# Mutating a nanobody against a Bacillaceae cytosolic protein

A phenylalanine on a short helix stands out at this site, next to a set of strands bearing both hydrophobic and acidic side chains. The target is a cytosolic protein from Bacillaceae, or possibly one domain of it, and the binder is a nanobody. Every structure and outcome here comes from a prediction model, with nothing measured in the lab.

Target sequence: MGLKSTLIKLFGNHAETSDTPQDPALKTRYFKVNKDTAYDALYKLFQKKGYDIVAESKDHGEISANIRGKRKMFIVASVIMVQPFRTAIDLTVTVESSLPFDFGYRYRQIQNIYDELKQTLPYITD

Starting nanobody: QVQLQESGGGLVQAGGSLRLSCAASGNPISNRKMGWYRQAPGKEREFVAAIIGFRYTGYADSVKGRFTISRDNAKNTVYLQMNSLKPEDTAVYYCASGGGEYWGQGTQVTVSS

Co-folded model of the target and the binder:
């Protein structure tokens, strides 16, 4: 999948987290750590999951990766410290396929990432 | 929650340039998907440009090569640099976040022949 195709899918049919989503499963998760700690945990998680990291910048709080498999996916993860010890991790996932049944798969990927992050980072539930 | 305020619109001659800004207040918009849309009188709102994270950008075909979206996360601001403006670019330009979760009030851009 070329760069133009990836960018088109990122701005078309995709799953993304936010603070007030229609689907609560897509609510952005916050962690009681600073930016660099959250970034490092996220980077290690992407490596552990075998993602093909395409770009990363600790200074900008961004990691993007290809997720290889039967349903190729692209993920952009953003680390946003809104105040000391309150850091959001936003996730945007798109799939190469345009099949309607991919919505559940994208949601499951987001939930899996957050579930693993909660094992290593103190999750904020407020 | 998040308030978005556009600025930088105005009257410009064809071939000219403008830089629009979208400043956020309230919760940060850093690294969230942000976009620019526009609406000419009597027409539906149309997509112009979007940015995901720091570096992933997309554009409508009508503006590719002329417009550039960028962001400054430290200032909680997104920009739209508009070059080689044409009269058909005349519209109210809106900044939006979260795929339309939050919208600004709009800024008028008028391109004269």
């Amino acid at each position: 999948m070329g760069l133009k195709s990836t960018l088109i899918k990122l701005f078309g049919n995709h799953a993304e987290t936010s603070d007030t989503p229609q689907d609560p499963a897509l609510k952005t998760r916050y962690f009681k750590v600073n930016k660099d700690t959250a970034y490092d945990a996220l980077y290690k998680l992407f490596q552990k999951k075998g993602y093909d990291i395409v770009a990363e910048s600790k200074d900008h709080g961004e990691i993007s990766a290809n997720i290889r498999g039967k349903r190729k996916m692209f993920i952009v993860a953003s680390v946003i410290m809104v105040q000391p010890f309150r850091t959001a991790i936003d996730l945007t996932v798109t799939v190469e396929s345009s099949l309607p049944f991919d919505f559940g798969y994208r949601y499951r990927q987001i939930q899996n990432i957050y579930d693993e992050l909660k094992q290593t980072l103190p999750y904020i539930t407020d | 929650q998040v308030q978005l305020q556009e600025s930088g619109g105005g009257l410009v001659q064809a071939g000219g340039s403008l830089r629009l800004s979208c400043a956020a207040s309230g919760n940060p918009i850093s690294n969230r998907k942000m976009g620019w849309y526009r609406q000419a009188p009597g027409k539906e709102r149309e997509f112009v440009a979007a940015i995901i994270g720091f570096r992933y950008t997309g554009y409508a075909d009508s503006v590719k090569g002329r417009f550039t979206i960028s962001r400054d996360n430290a200032k909680n601001t997104v920009y739209l640099q508009m070059n080689s403006l044409k009269p058909e670019d005349t519209a109210v330009y809106y900044c939006a976040s979260g795929g339309g979760e939050y919208w600004g009030q709009g800024t008028q851009v008028t391109v004269s022949s």

Numbering runs sequentially along each chain, not by an antibody scheme. In the starting model, binder K33, A50 and I52 gather around that phenylalanine, the target's F11. CDR1 and CDR2 lie along the target's strands, and CDR3 reaches its loop at S18 and T20. All mutations are in the binder, and each variant is built on the running best and compared with it.

## R32Y/F54I

Computed binding goes down sharply with R32Y/F54I. In the starting design, R32 in CDR1 forms salt bridges with target D19 and D90 and hydrogen-bonds to Y30, while F54 in CDR2 rests against target H60 and E62. Tyrosine removes the charge and isoleucine the flat ring. Either loss could matter, and the variant has no reliable pose to distinguish them.

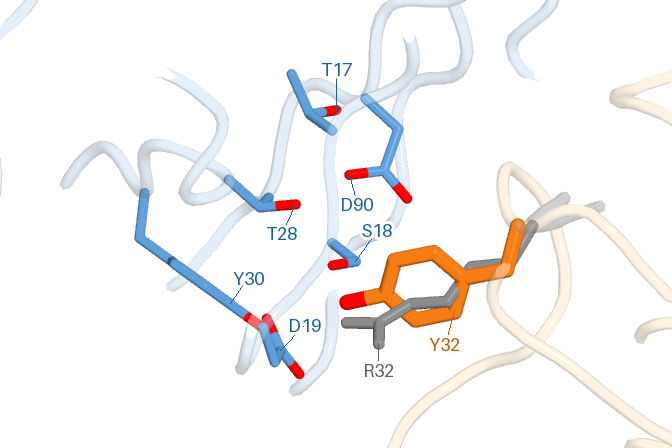
R32Y laid onto the earlier pose near target D19, Y30 and D90, with the old side chain gray, the new one orange and target residues blue. In every panel, a dashed line is a polar contact in that particular model; the description keeps to bonds found in a majority of the models.

## R55S

R55S, in CDR2, leaves computed binding about level. The arginine's salt bridge to target E62 disappears, and serine finds no lasting partner. The binder also shifts: N27 reaches target D19 and I29 meets Y30 and I80, while N31 loses its hydrogen bonds and R32 its bridge to D19. These gains and losses may offset each other. The starting design remains the running best.

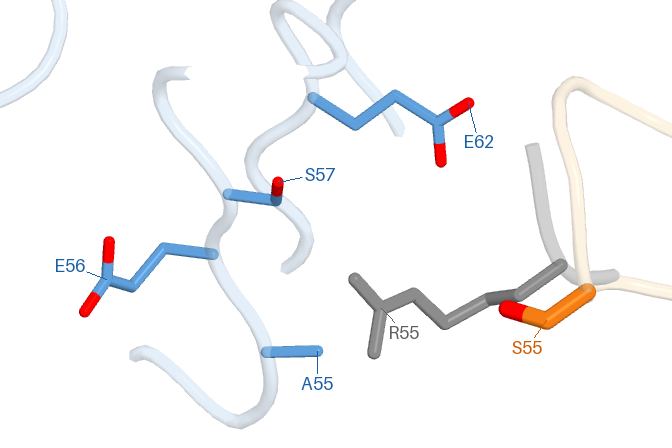
R55S with target E56, S57 and E62.

## N31R/G58K

N31R/G58K ranks lower. N31 in CDR1 hydrogen-bonds to the target's S78 and the backbone of H60, and G58 in CDR2 only grazes target F11. Both mutations put long, positive side chains in place of small residues. Crowding is plausible, but the model cannot place the variant with confidence, and neither mutation can be singled out.

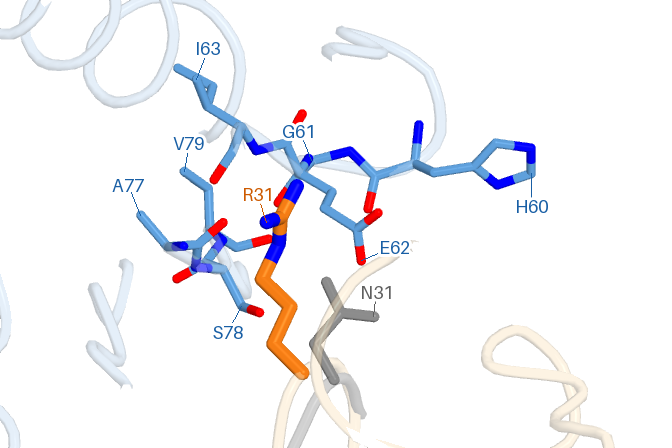
N31R laid onto the earlier pose near target H60, G61 and S78.

## P28W/I52H/Y56I

P28W/I52H/Y56I is predicted to impair binding severely, and no dependable pose emerges. Three hydrophobic contact points change together: P28 in CDR1 lies on target V82, I52 on target L10, F11 and V76, and Y56 in CDR2 on a patch that includes target L7 and F74. A polar histidine may suit the greasy surroundings of I52 poorly, though its share of the loss is unknown.

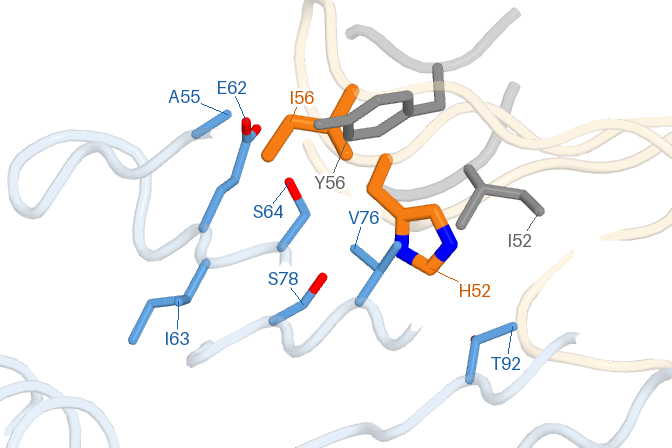
Y56I and I52H with target E62, S64, V76 and T92.

## I29F/N31I/E101T

The modelled interface deteriorates with I29F/N31I/E101T. I29 in CDR1 has no stable contact to lose, but N31I removes the amide that bonds to the backbone of target H60. E101T shortens the CDR3 side chain that hydrogen-bonds to target S18 and T20. Lost polar contacts are a reasonable guess, though the pose is too uncertain to confirm it.

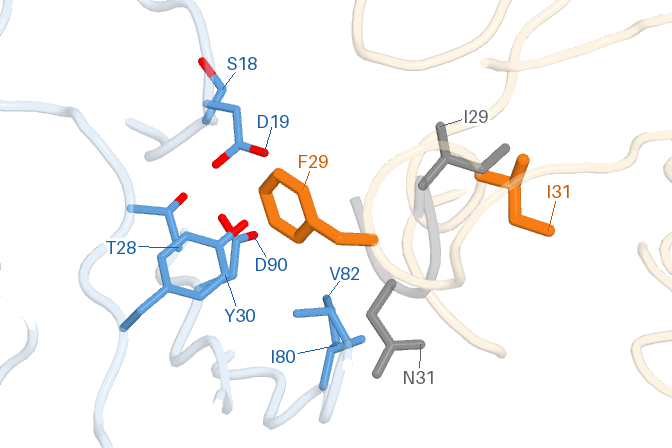
I29F and N31I with target D19, Y30, I80 and V82.

## Y56I

On its own, Y56I is computed to be unfavorable, and the binder's placement becomes uncertain. The tyrosine covers target L7, L10, F74 and V76 and hydrogen-bonds to S64. Isoleucine is still hydrophobic but is shorter and has no hydroxyl, so it probably cannot fill the same role in the starting arrangement.

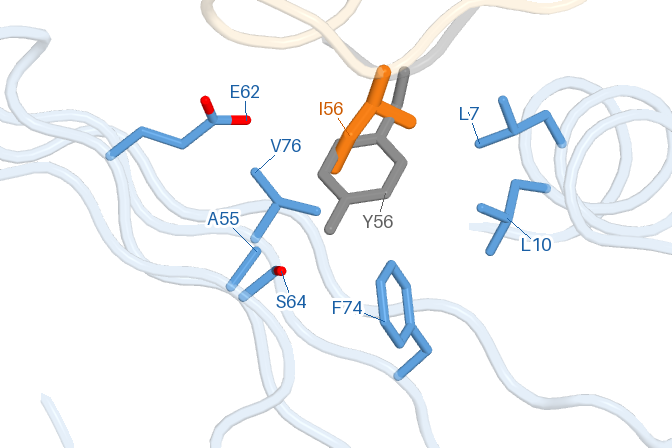
Y56I with target L7, L10, S64, F74 and V76.

## R32K/G58L/Y102D

R32K/G58L/Y102D ranks lower and yields no trustworthy pose. Lysine keeps the charge at position 32 but lacks the broad guanidinium group that links target D19, D90 and Y30. G58L adds bulk near target F11, and Y102D places an acid in CDR3 where the tyrosine only brushes target T20. Any of these could contribute.

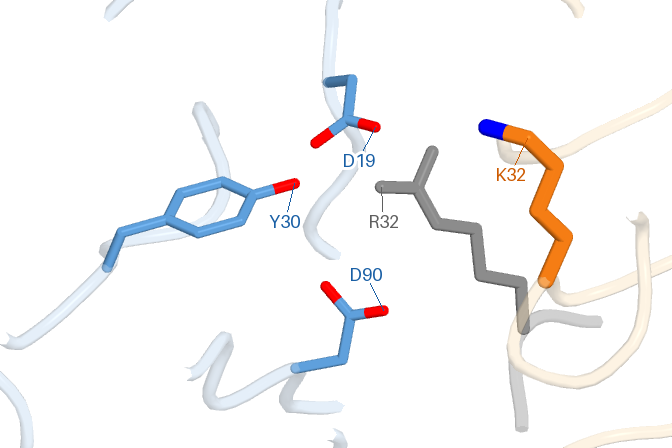
R32K with target D19, Y30 and D90.

## N31I/K33Q/F54N

With N31I/K33Q/F54N, computed binding falls a long way. The mutations remove the amide of N31, alter the CDR1 lysine lying on target F11, and replace the ring against target H60 and E62 with a small polar group. Both variants that change F54 fare very poorly, but both carry other mutations and lack a reliable pose, so the ring's importance is only suggested.

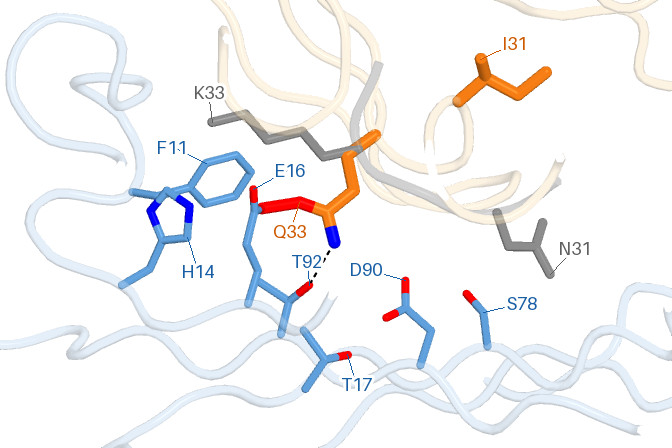
K33Q and N31I with target F11, E16, S78 and D90.

## Y56R

Y56R is predicted to impair binding strongly, and the model settles on no clear pose. Arginine has the length that isoleucine lacks, but it brings a charge to the tyrosine's place among target L7, L10, F74 and V76. The larger penalty suggests that this patch tolerates charge less well than a smaller hydrophobic group.

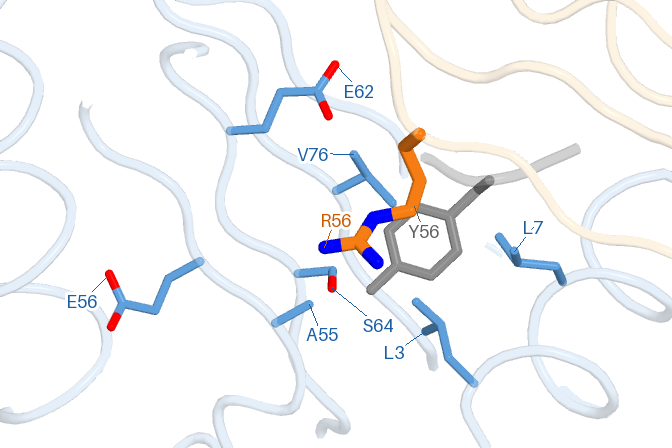
Y56R with target L7, E62, S64 and V76.

## P28I/Y56I/G99F

P28I/Y56I/G99F is predicted to improve binding and becomes the running best. In CDR3, where glycine only skims target E16, F99 now packs against target F11, H14, E16 and T92. I28 lies on target I80, whereas the proline lay on V82, and I56 keeps only target L7 and V76.

The binder shifts much as it does with R55S. N27 and I29 gain contacts with target D19, and I29 also meets I80, while N31 loses its hydrogen bonds and R32 its bridge to D19. Since Y56I alone is unfavorable, the other mutations apparently offset it or change its setting. The new ring is an appealing explanation, but this variant does not isolate it.

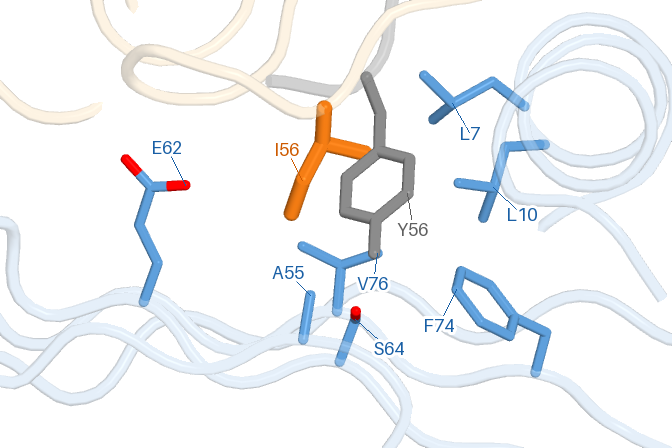
Y56I with target L7, L10, S64, F74 and V76.

## I29A/G58A

The modelled interface deteriorates markedly with I29A/G58A. In the running best, I29 sits against target D19, I80 and D90, and alanine would give up most of that reach. G58, now just within range of target L7, gains a methyl group and loses backbone freedom. With no credible pose, the two effects cannot be separated.

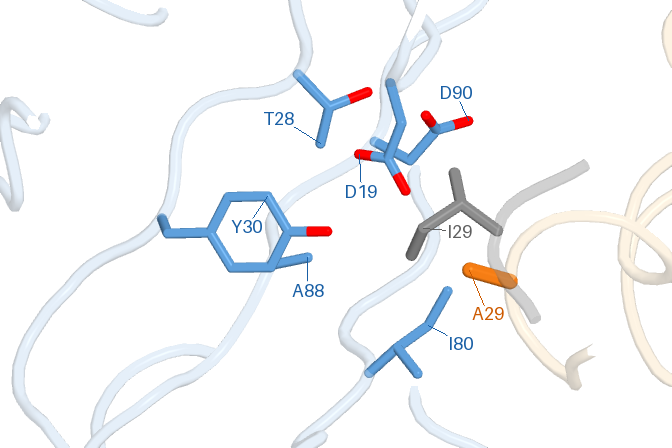
I29A with target D19, I80 and D90.

## G58K

G58K alone sends computed binding down. The glycine's faint contact with target L7 is lost, the lysine makes no consistent contact, and the binder moves. There may be little room for a side chain beside the target's helix, or CDR2 may need glycine's flexibility. Either reading fits the lower ranking of the variants containing leucine or alanine here.

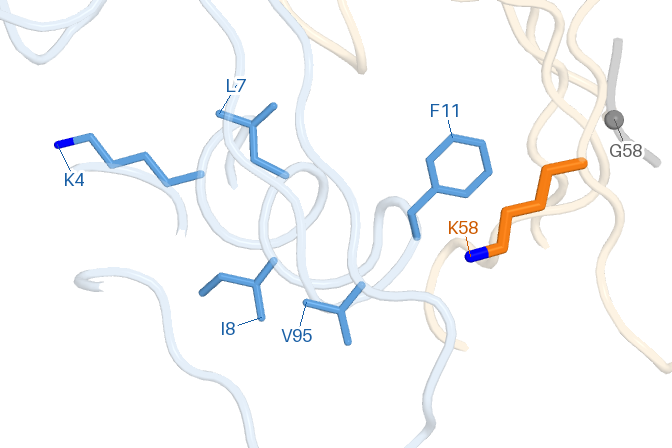
G58K with target K4, L7, I8 and F11.

## G98N

G98N ranks higher and is carried forward. The CDR3 asparagine makes only glancing contact with target E16, T17 and S18, where glycine grazed E16. Nearby, binder E101 gains a hydrogen bond to target S18 and binder Y102 gains one to T20, while I29 loses touch with target D19. The benefit may be indirect, with asparagine steadying CDR3 so that its neighbors meet the target's loop.

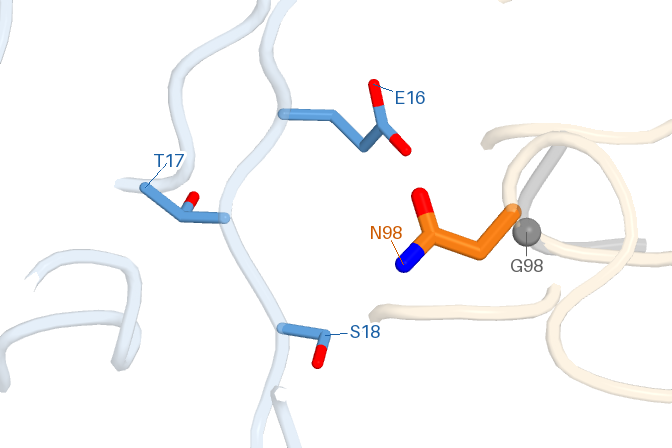
G98N with target E16, T17 and S18.

## I29V/N31R

I29V/N31R is computed to be favorable and becomes the running best. V29 packs on target D19 and I80, where isoleucine touched I80 and D90. Position 31 has no persistent contact before or after, but its neighbor R32 now lies against target S78 and hydrogen-bonds to it. A small rearrangement of CDR1 could explain the gain, with neither mutation credited alone. Unlike in N31R/G58K, the arginine here replaces an asparagine that has already lost its bonds.

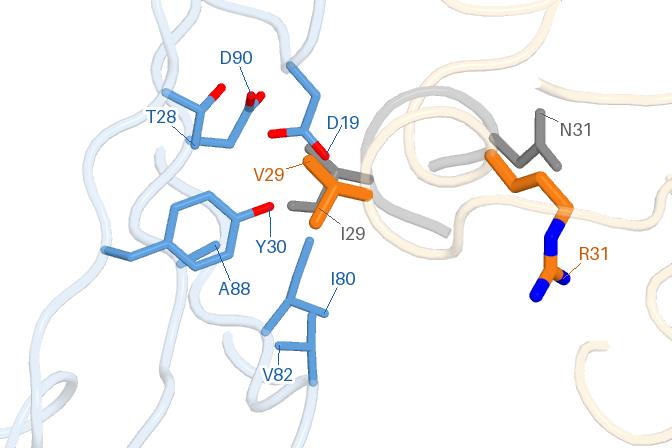
I29V and N31R with target D19, Y30, I80 and D90.

## E101I

E101I is predicted to impair binding. The glutamate hydrogen-bonds to target S18 and T20, whereas isoleucine has no polar side-chain atoms and hardly reaches them. This loop appears to favor a long hydrogen-bond acceptor, which also fits the earlier variant containing the shorter threonine.

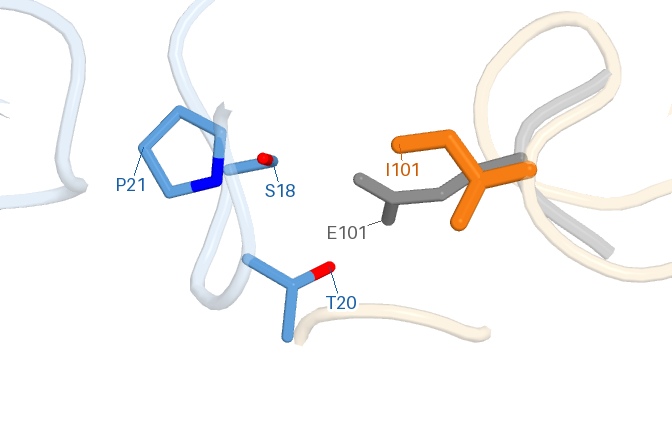
E101I with target S18, T20 and P21.

## F99P

Computed binding drops steeply with F99P. The ring's packing on target F11, H14, E16 and T92 dwindles to a light touch on E16. As the binder shifts, R32 loses its hydrogen bonds to the backbone of target H60 and G61, and framework F47 leaves target F11. The ring probably anchors this pose, although proline may also distort CDR3.

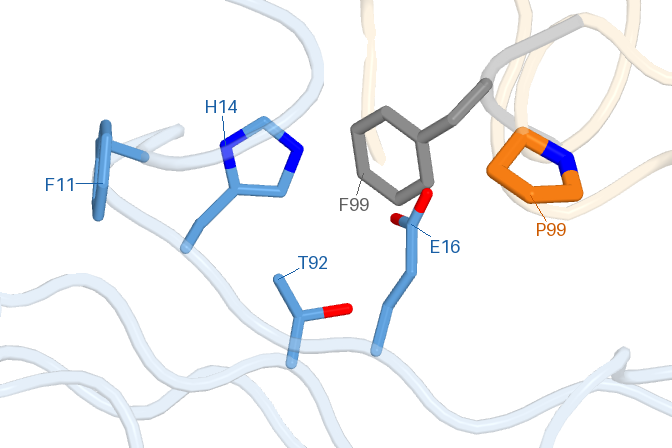
F99P with target F11, H14, E16 and T92.

## What this target wants from a binder

The overall best design carries P28I/I29V/N31R/Y56I/G98N/G99F. It ranks far above the start, and its interface is predicted with confidence.

Final nanobody: QVQLQESGGGLVQAGGSLRLSCAASGNIVSRRKMGWYRQAPGKEREFVAAIIGFRITGYADSVKGRFTISRDNAKNTVYLQMNSLKPEDTAVYYCASNFGEYWGQGTQVTVSS

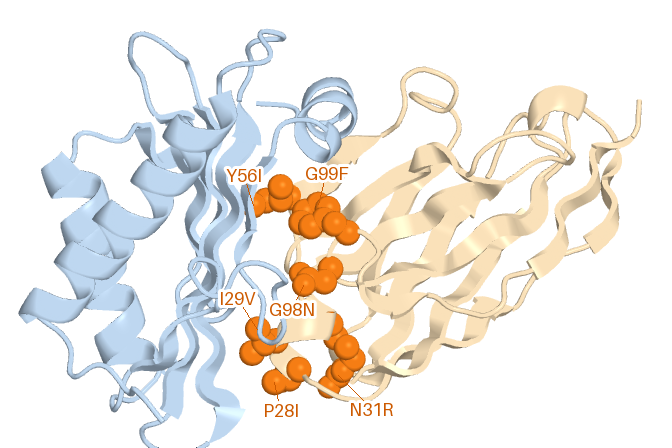
The whole final complex, with the target pale blue, the binder pale orange and the side chains that differ from the start as orange spheres.

The predictions favor hydrophobic packing around the target's F11, supplied by an aromatic ring at binder position 99 together with F47 and A50. Along the strands, they favor branched hydrophobic side chains: binder I28 and V29 on target I80, and I52 and I56 on target V76. Isoleucine at 56 is supported only in combination with P28I and G99F. Binder F54 keeps its ring against target H60 and E62.

Polar contacts complete the modelled interface. Binder E101 bonds to target S18 and T20, perhaps helped by N98, and binder N27 bonds to target D19. Binder R32 reaches target S78 and the backbone of H60 and G61, while K33 pairs with target D90. The roles of R32, K33 and F54 are less certain, since none is mutated alone.

The predictions argue against proline at binder position 99, a hydrophobic replacement for E101, and lysine, or possibly any side chain, at 58. In the starting pose, they also disfavor a positive charge at 56.